The target was an EF-hand domain-containing protein from Cyanophyceae.

Target sequence: MATEQELRSLFDKLDRDQDGKVSLNDIFLSPGLSTIILLETSTNTPQELLAQSNLDKNDSITYEELKKVVKKAGNLT

Starting nanobody (VHH), numbered sequentially along the chain: EVQLVESGGGLVQAGGSLRLFCAASGFTTPIEVDAWLRQAPGKRREWVAYIRDGGDTRYADSVRDRFTISRDNAKNTVSLQMNSLKPEDTAIYFCAAIYMVYFEDWGAGDLLMHWGQGTQVTVSS

Predicted structure:
Amino acid sequence: MATEQELRSLFDKLDRDQDGKVSLNDIFLSPGLSTIILLETSTNTPQELLAQSNLDKNDSITYEELKKVVKKAGNLT
Amino acid sequence: EVQLVESGGGLVQAGGSLRLFCAASGFTTPIEVDAWLRQAPGKRREWVAYIRDGGDTRYADSVRDRFTISRDNAKNTVSLQMNSLKPEDTAIYFCAAIYMVYFEDWGAGDLLMHWGQGTQVTVSS
Repeated sequence: MATEQELRSLFDKLDRDQDGKVSLNDIFLSPGLSTIILLETSTNTPQELLAQSNLDKNDSITYEELKKVVKKAGNLT
Repeated sequence: EVQLVESGGGLVQAGGSLRLFCAASGFTTPIEVDAWLRQAPGKRREWVAYIRDGGDTRYADSVRDRFTISRDNAKNTVSLQMNSLKPEDTAIYFCAAIYMVYFEDWGAGDLLMHWGQGTQVTVSS
């Protein structure tokens, strides 16, 4: 499993205004985050994962919200 | 049409070794990540190793120090060397690729994961 530290570090790099939120569009344009998310959830597409979580690509989420989405769809420890 | 074809699976005794191979074809954009996933009976599919296009590798804790992922860019193949195999390594092993695909609904492009049909690895006790 990818460590929580790696997921957190990549999220923080995208949170440029340091408000604690990053849009899902920006997350899935990030090769680092998208790789971890797709591998940890074993999903083909971001659209499939977002549909499972009732999220839209234009939504902004916190790191804790992202972690919950990944943990619910897969294993993050 | 993208294709990933796995080979090298089989039956091996505990403590033994196997080397899996993956041949990729049909990709029109560069592969960002090559990965191996596995699915044991009654379990969900989980990644075990991956290698980024820059050569950086990661391993799941359950296989660390026993498995080695490698890529041969000249042959466009990825391999997984599996040593010190245990019965709990019994699974279907899938080669996977993460690559950029363009969709109108998602803007300029999204990274997607494709995986092959898999190859069976069975480790007897």

All structures and effects on binding described here were computed, not measured.

Step 1 introduced Y50W in CDR2 and gave a much poorer predicted binder than the starting design, which remained the parent. The binder's Tyr50 had rested against Leu39 of the target, whereas the variant could not be placed on the target with confidence. The larger ring may have been hard to accommodate among the parent's other side chains.

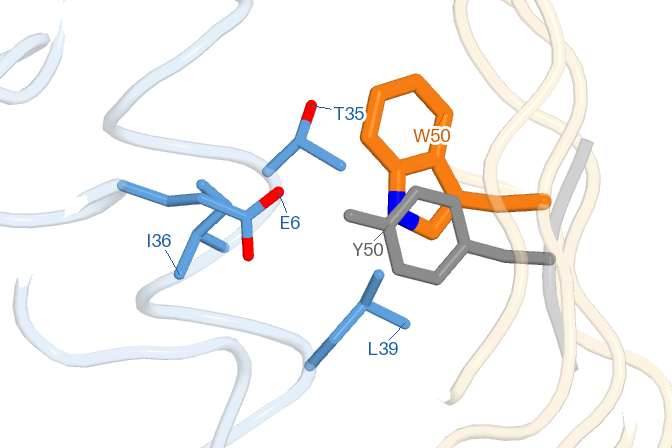
Y50W near target Glu6, Thr35, Ile36 and Leu39, with the old side chain in gray, the new one in orange and target residues in blue. Here and below, any dashes link polar atoms that lie close in one sampled model; the text goes by what most predictions agree on, which may be fewer bonds.

Step 2 combined V33Y, R52L and L111F, one in each CDR, and was computed to be unfavorable. In the parent, Val33 lay against target Thr35, Leu111 met target Pro31 and Ser34, and Arg52 only grazed target Glu6, Pro31, Gly32 and Thr35. The variant had no reliable binding mode and was dropped, and the loss could not be assigned to any one mutation.

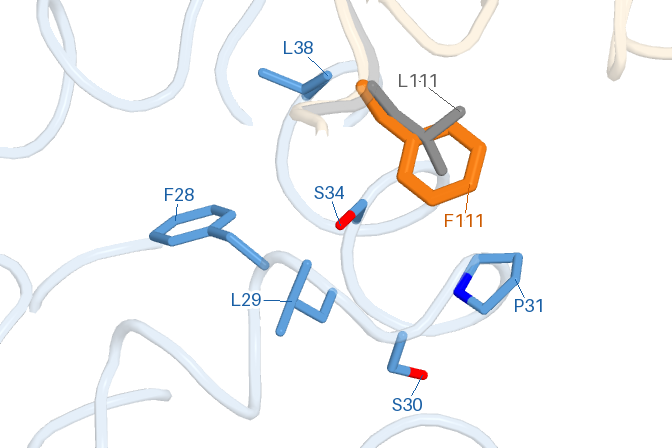
L111F beside target Phe28, Leu29, Pro31, Ser34 and Leu38.

In step 3, L111G alone led to a predicted loss and was not kept. Glycine removed the side chain that had covered target Pro31 and Ser34. The modelled complex was uncertain, but the result suggested that this nonpolar contact helped to seat CDR3.

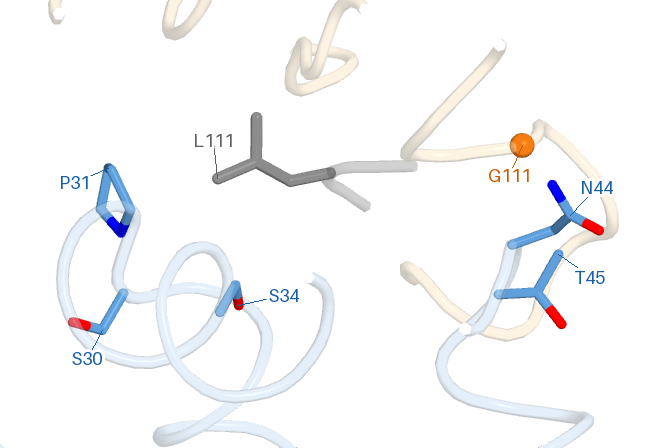
L111G, overlaid on the parent's pose, with target Pro31, Ser34, Asn44 and Thr45.

Step 4 tested V33I, and predicted binding was weaker. Isoleucine added only a methylene group to the valine that touched target Thr35, yet no dependable pose emerged. The site may have had little spare room, and Val33 was retained.

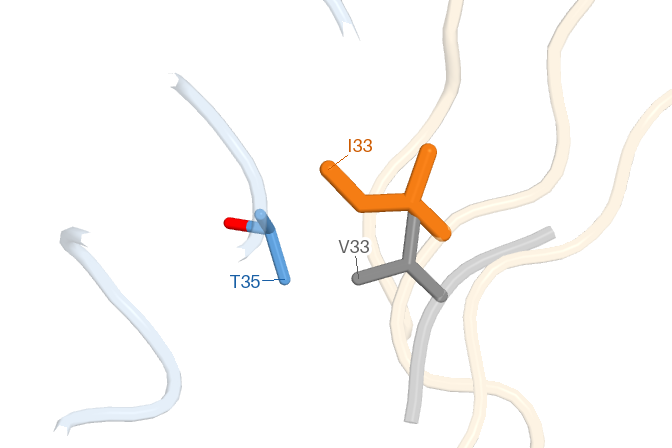
V33I next to target Thr35.

Step 5 joined V33I with R58Y and D105R, producing a large predicted loss. The binder's Arg58 had formed a salt bridge with target Glu6, which tyrosine cannot reproduce, while Asp105 had no consistent partner. Losing that charge pair might explain why the set fared worse than V33I alone, but R58Y was not isolated and the variant's placement was unreliable. The parent was unchanged.

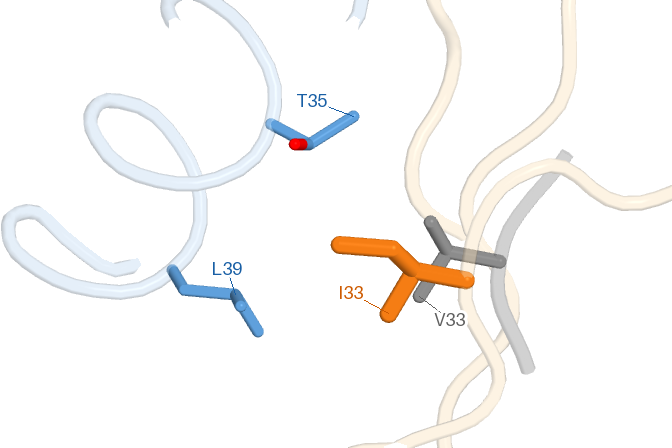
V33I with target Thr35 and Leu39.

In step 6, D105S left predicted binding about the same and was not adopted. Neither aspartate nor serine at this CDR3 position engaged the target consistently, so the charge appeared to matter little.

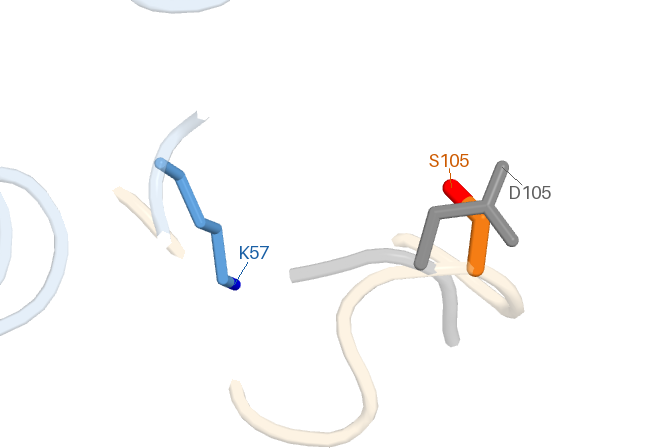
D105S and target Lys57.

Step 7 placed I98Y in CDR3 and was computed to be strongly unfavorable. Ile98 had nestled against Thr35, Leu38 and Leu39 on a target helix, a largely nonpolar surface suited to an aliphatic side chain. Tyrosine yielded no trustworthy complex, perhaps because its rigid ring and polar tip fitted that surface poorly, and Ile98 stayed.

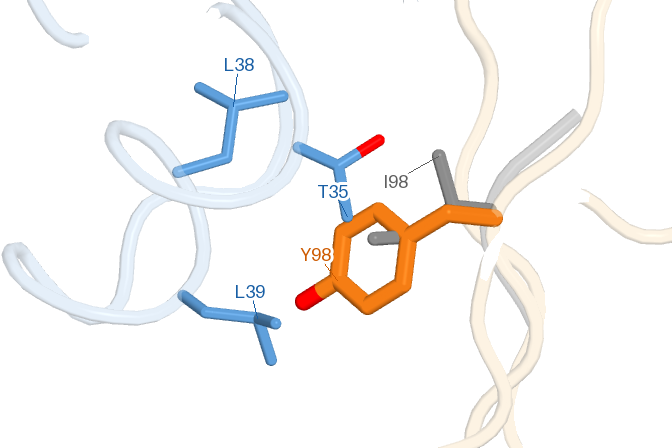
I98Y facing target Thr35, Leu38 and Leu39.

Step 8, L112V in CDR3, gave a better predicted binder, which became the parent. Both leucine and valine leaned on Thr45 in a target loop, so the contacts did not explain the gain. The shorter, β-branched side chain may simply have sat more comfortably there.

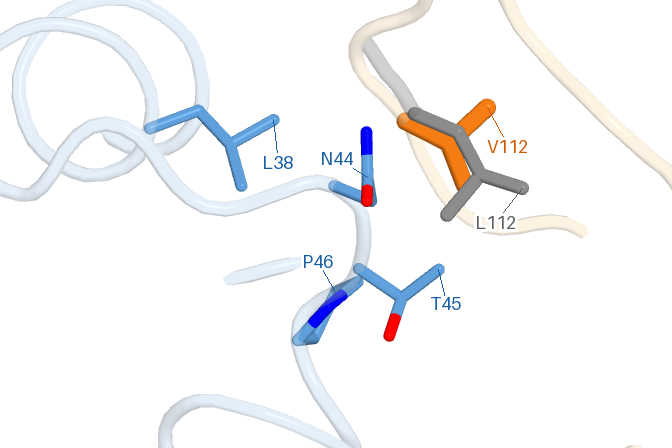
L112V among target Leu38, Asn44, Thr45 and Pro46.

Step 9 added D110L, also in CDR3, for a large predicted gain that was carried forward. Asp110 had touched target Pro46, hydrogen-bonded to Gln47 and formed a salt bridge with Lys57; leucine kept only the Pro46 contact. Elsewhere, the binder's Phe103 reached target Gln47, Trp106 reached target Asn25, and Arg45 gained a hydrogen bond to the backbone of target Ser42, while Val33 left target Thr35. Burying a carboxylate carries a desolvation cost that its polar bonds may not have repaid. Leucine probably suited the proline ring better and let the loop settle differently.

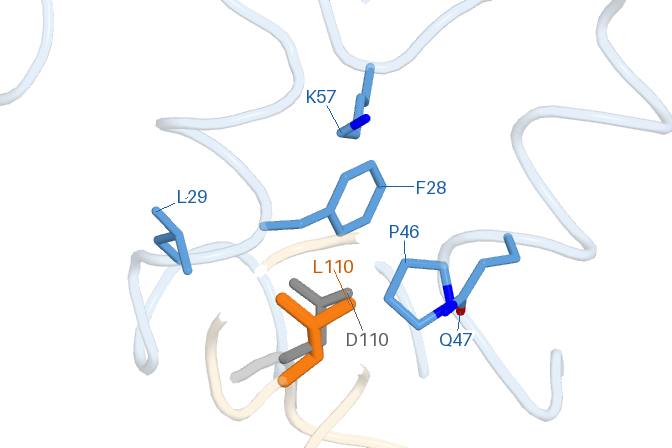
D110L with target Phe28, Leu29, Pro46, Gln47 and Lys57.

In step 10, R52Y in CDR2 was computed to be roughly neutral and was not retained. In this parent, Arg52 formed a salt bridge with target Glu6, whereas tyrosine lay against target Thr35. Arg45 lost its new hydrogen bond, and Ile98 drew away from target Leu38. The added packing apparently offset these losses.

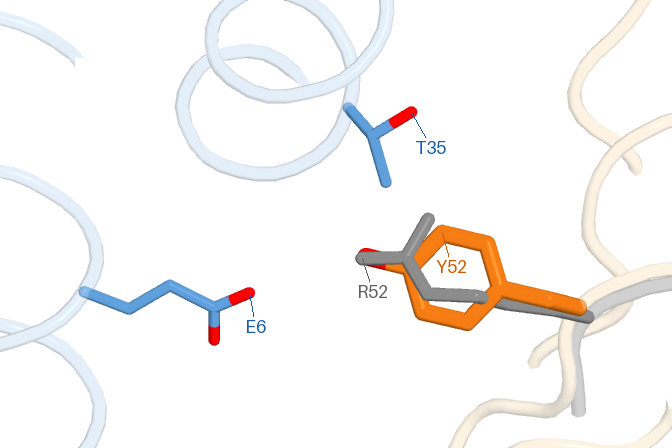
R52Y near target Glu6 and Thr35.

Step 11 brought together W106F, G109D and V112T in CDR3, a set that was expected to hurt binding and was discarded. Trp106 had spanned target Asn25, Phe28, Leu50 and Lys57, but phenylalanine met only Gln47 and Lys57. Binder position 109 still just brushed target Leu29, Thr112 preserved the contact with target Thr45, and Arg45 lost its bond to the target Ser42 backbone. Reduced packing at position 106 was a plausible cause, although this step did not isolate it.

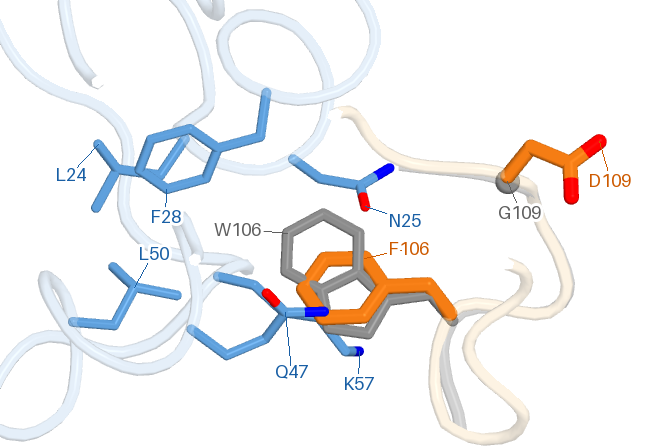
W106F and G109D with target Asn25, Phe28, Gln47, Leu50 and Lys57.

Step 12 tested W106L, and predicted binding was weaker than for the parent. Leucine touched target Gln47 and Lys57 but gave up Asn25, Phe28 and Leu50, and the same Arg45 bond disappeared. Hydrophobic character without the reach of the indole seemed insufficient, and the mutation was dropped.

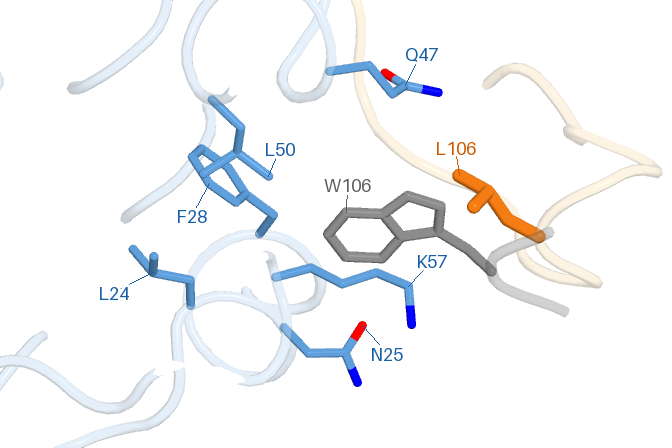
W106L beside target Asn25, Phe28, Gln47, Leu50 and Lys57.

In step 13, W106F on its own made a much poorer predicted binder, so Trp106 remained. The smaller ring again contacted only target Gln47 and Lys57, and the Arg45 bond was again absent. Aromaticity thus appeared no substitute for the size of tryptophan. The contacts did not show why this loss exceeded those in steps 11 and 12.

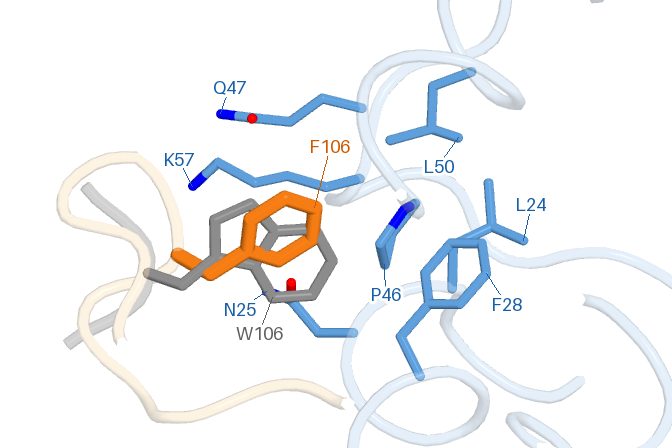
W106F among target Asn25, Phe28, Pro46, Gln47, Leu50 and Lys57.

Step 14 combined T29S, R52Y and F103D, with essentially no change in predicted binding and no change of parent. Position 29 in CDR1 had no stable target contact with either residue. Tyr52 again exchanged the salt bridge to target Glu6 for contact with Thr35, and Asp103 hydrogen-bonded to target Gln47, where phenylalanine had packed. Val33 regained target Thr35, while Arg45 and Ile98 lost the same contacts as in step 10. These effects may have been small or may have cancelled.

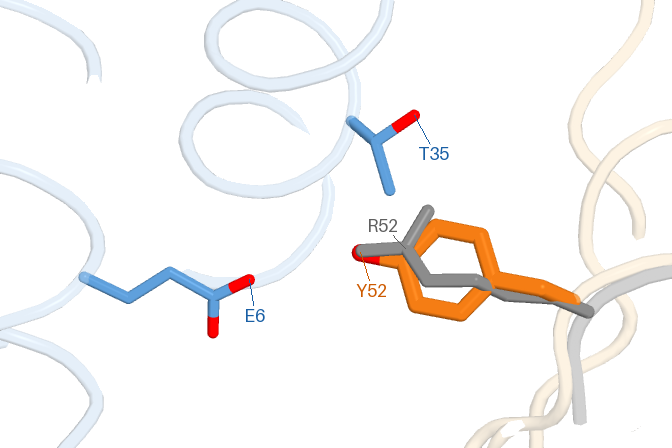
R52Y alongside target Glu6 and Thr35.

Step 15 introduced E32Y, Y50W and R52Y, which together were computed to be favorable and formed the new parent. In CDR1, Glu32 had lacked a steady partner, whereas Tyr32 rested on target Pro31. Trp50 kept the contact with target Leu39 and extended to Thr3, Thr35 and Ile36, while Tyr52 traded target Glu6 for Thr35. The framework residue Trp47 also reached target Thr3, although Arg45 lost its bond to the target Ser42 backbone and Ile98 left target Leu38.

Broader aromatic coverage of the helix probably outweighed those losses, but no single mutation could be credited. Y50W alone had been a large predicted loss in the starting design, and R52Y alone had been neutral. The fit of Trp50 therefore seemed to depend on context, supplied by the new tyrosines, the earlier CDR3 mutations or both.

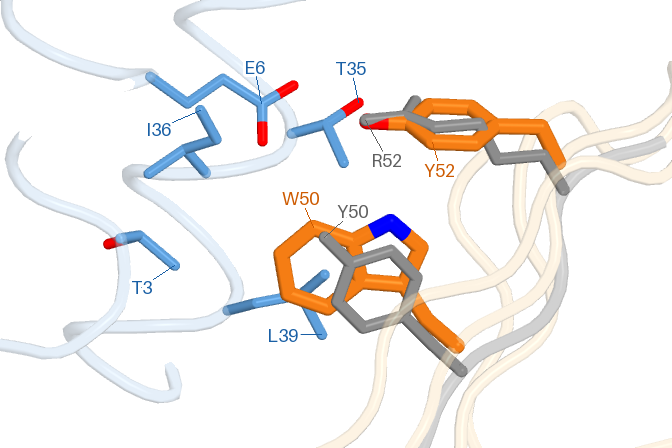
Y50W and R52Y with target Thr3, Glu6, Thr35, Ile36 and Leu39.

In step 16, M100Y in CDR3 was expected neither to help nor to hurt, and it was not kept. Met100 had made no persistent contact, and tyrosine only skimmed target Pro31, probably too lightly to matter.

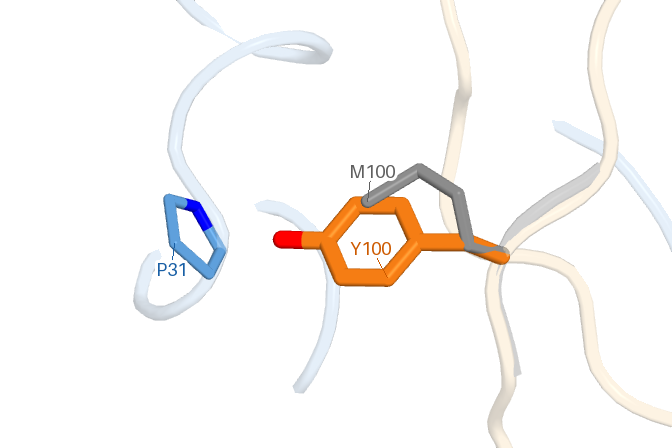
M100Y near target Pro31.

The best design overall was that of step 15. It carried E32Y, Y50W, R52Y, D110L and L112V, had a confidently modelled interface, and was a far better predicted binder than the starting nanobody.

Final sequence: EVQLVESGGGLVQAGGSLRLFCAASGFTTPIYVDAWLRQAPGKRREWVAWIYDGGDTRYADSVRDRFTISRDNAKNTVSLQMNSLKPEDTAIYFCAAIYMVYFEDWGAGLLVMHWGQGTQVTVSS

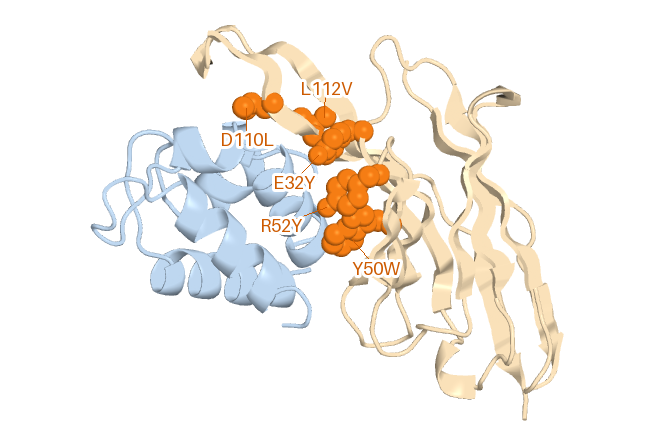
The whole final complex, with the target in pale blue, the binder in pale orange and the side chains that differ from the start as orange spheres.

Taken together, the predictions favored a binder that covered the target's helical surface from Pro31 to Leu39 with nonpolar and aromatic side chains. Aliphatic residues were preferred at binder Ile98 and Leu111, and a small one at Val33, while Tyr32, Trp50 and Tyr52 were favorable as a group. Against target Thr45 and Pro46, the preference was for a compact Val112 and an uncharged Leu110. The patch formed by target Asn25, Phe28, Leu50 and Lys57 was best served by the full indole of Trp106.

Polar contacts persisted around this core, linking binder Arg58 to target Glu6, Trp47 to target Glu40, and the Met113 backbone to target Asn44, while framework Trp115 lay along target Ser42 to Asn44. None of these was tested in isolation. Binder positions 100 and 105 tolerated the single mutations tried. The predictions argued against shrinking Trp106, stripping the side chain from Leu111, enlarging Val33, putting tyrosine at position 98, or introducing Trp50 without the mutations that accompanied it in the best design.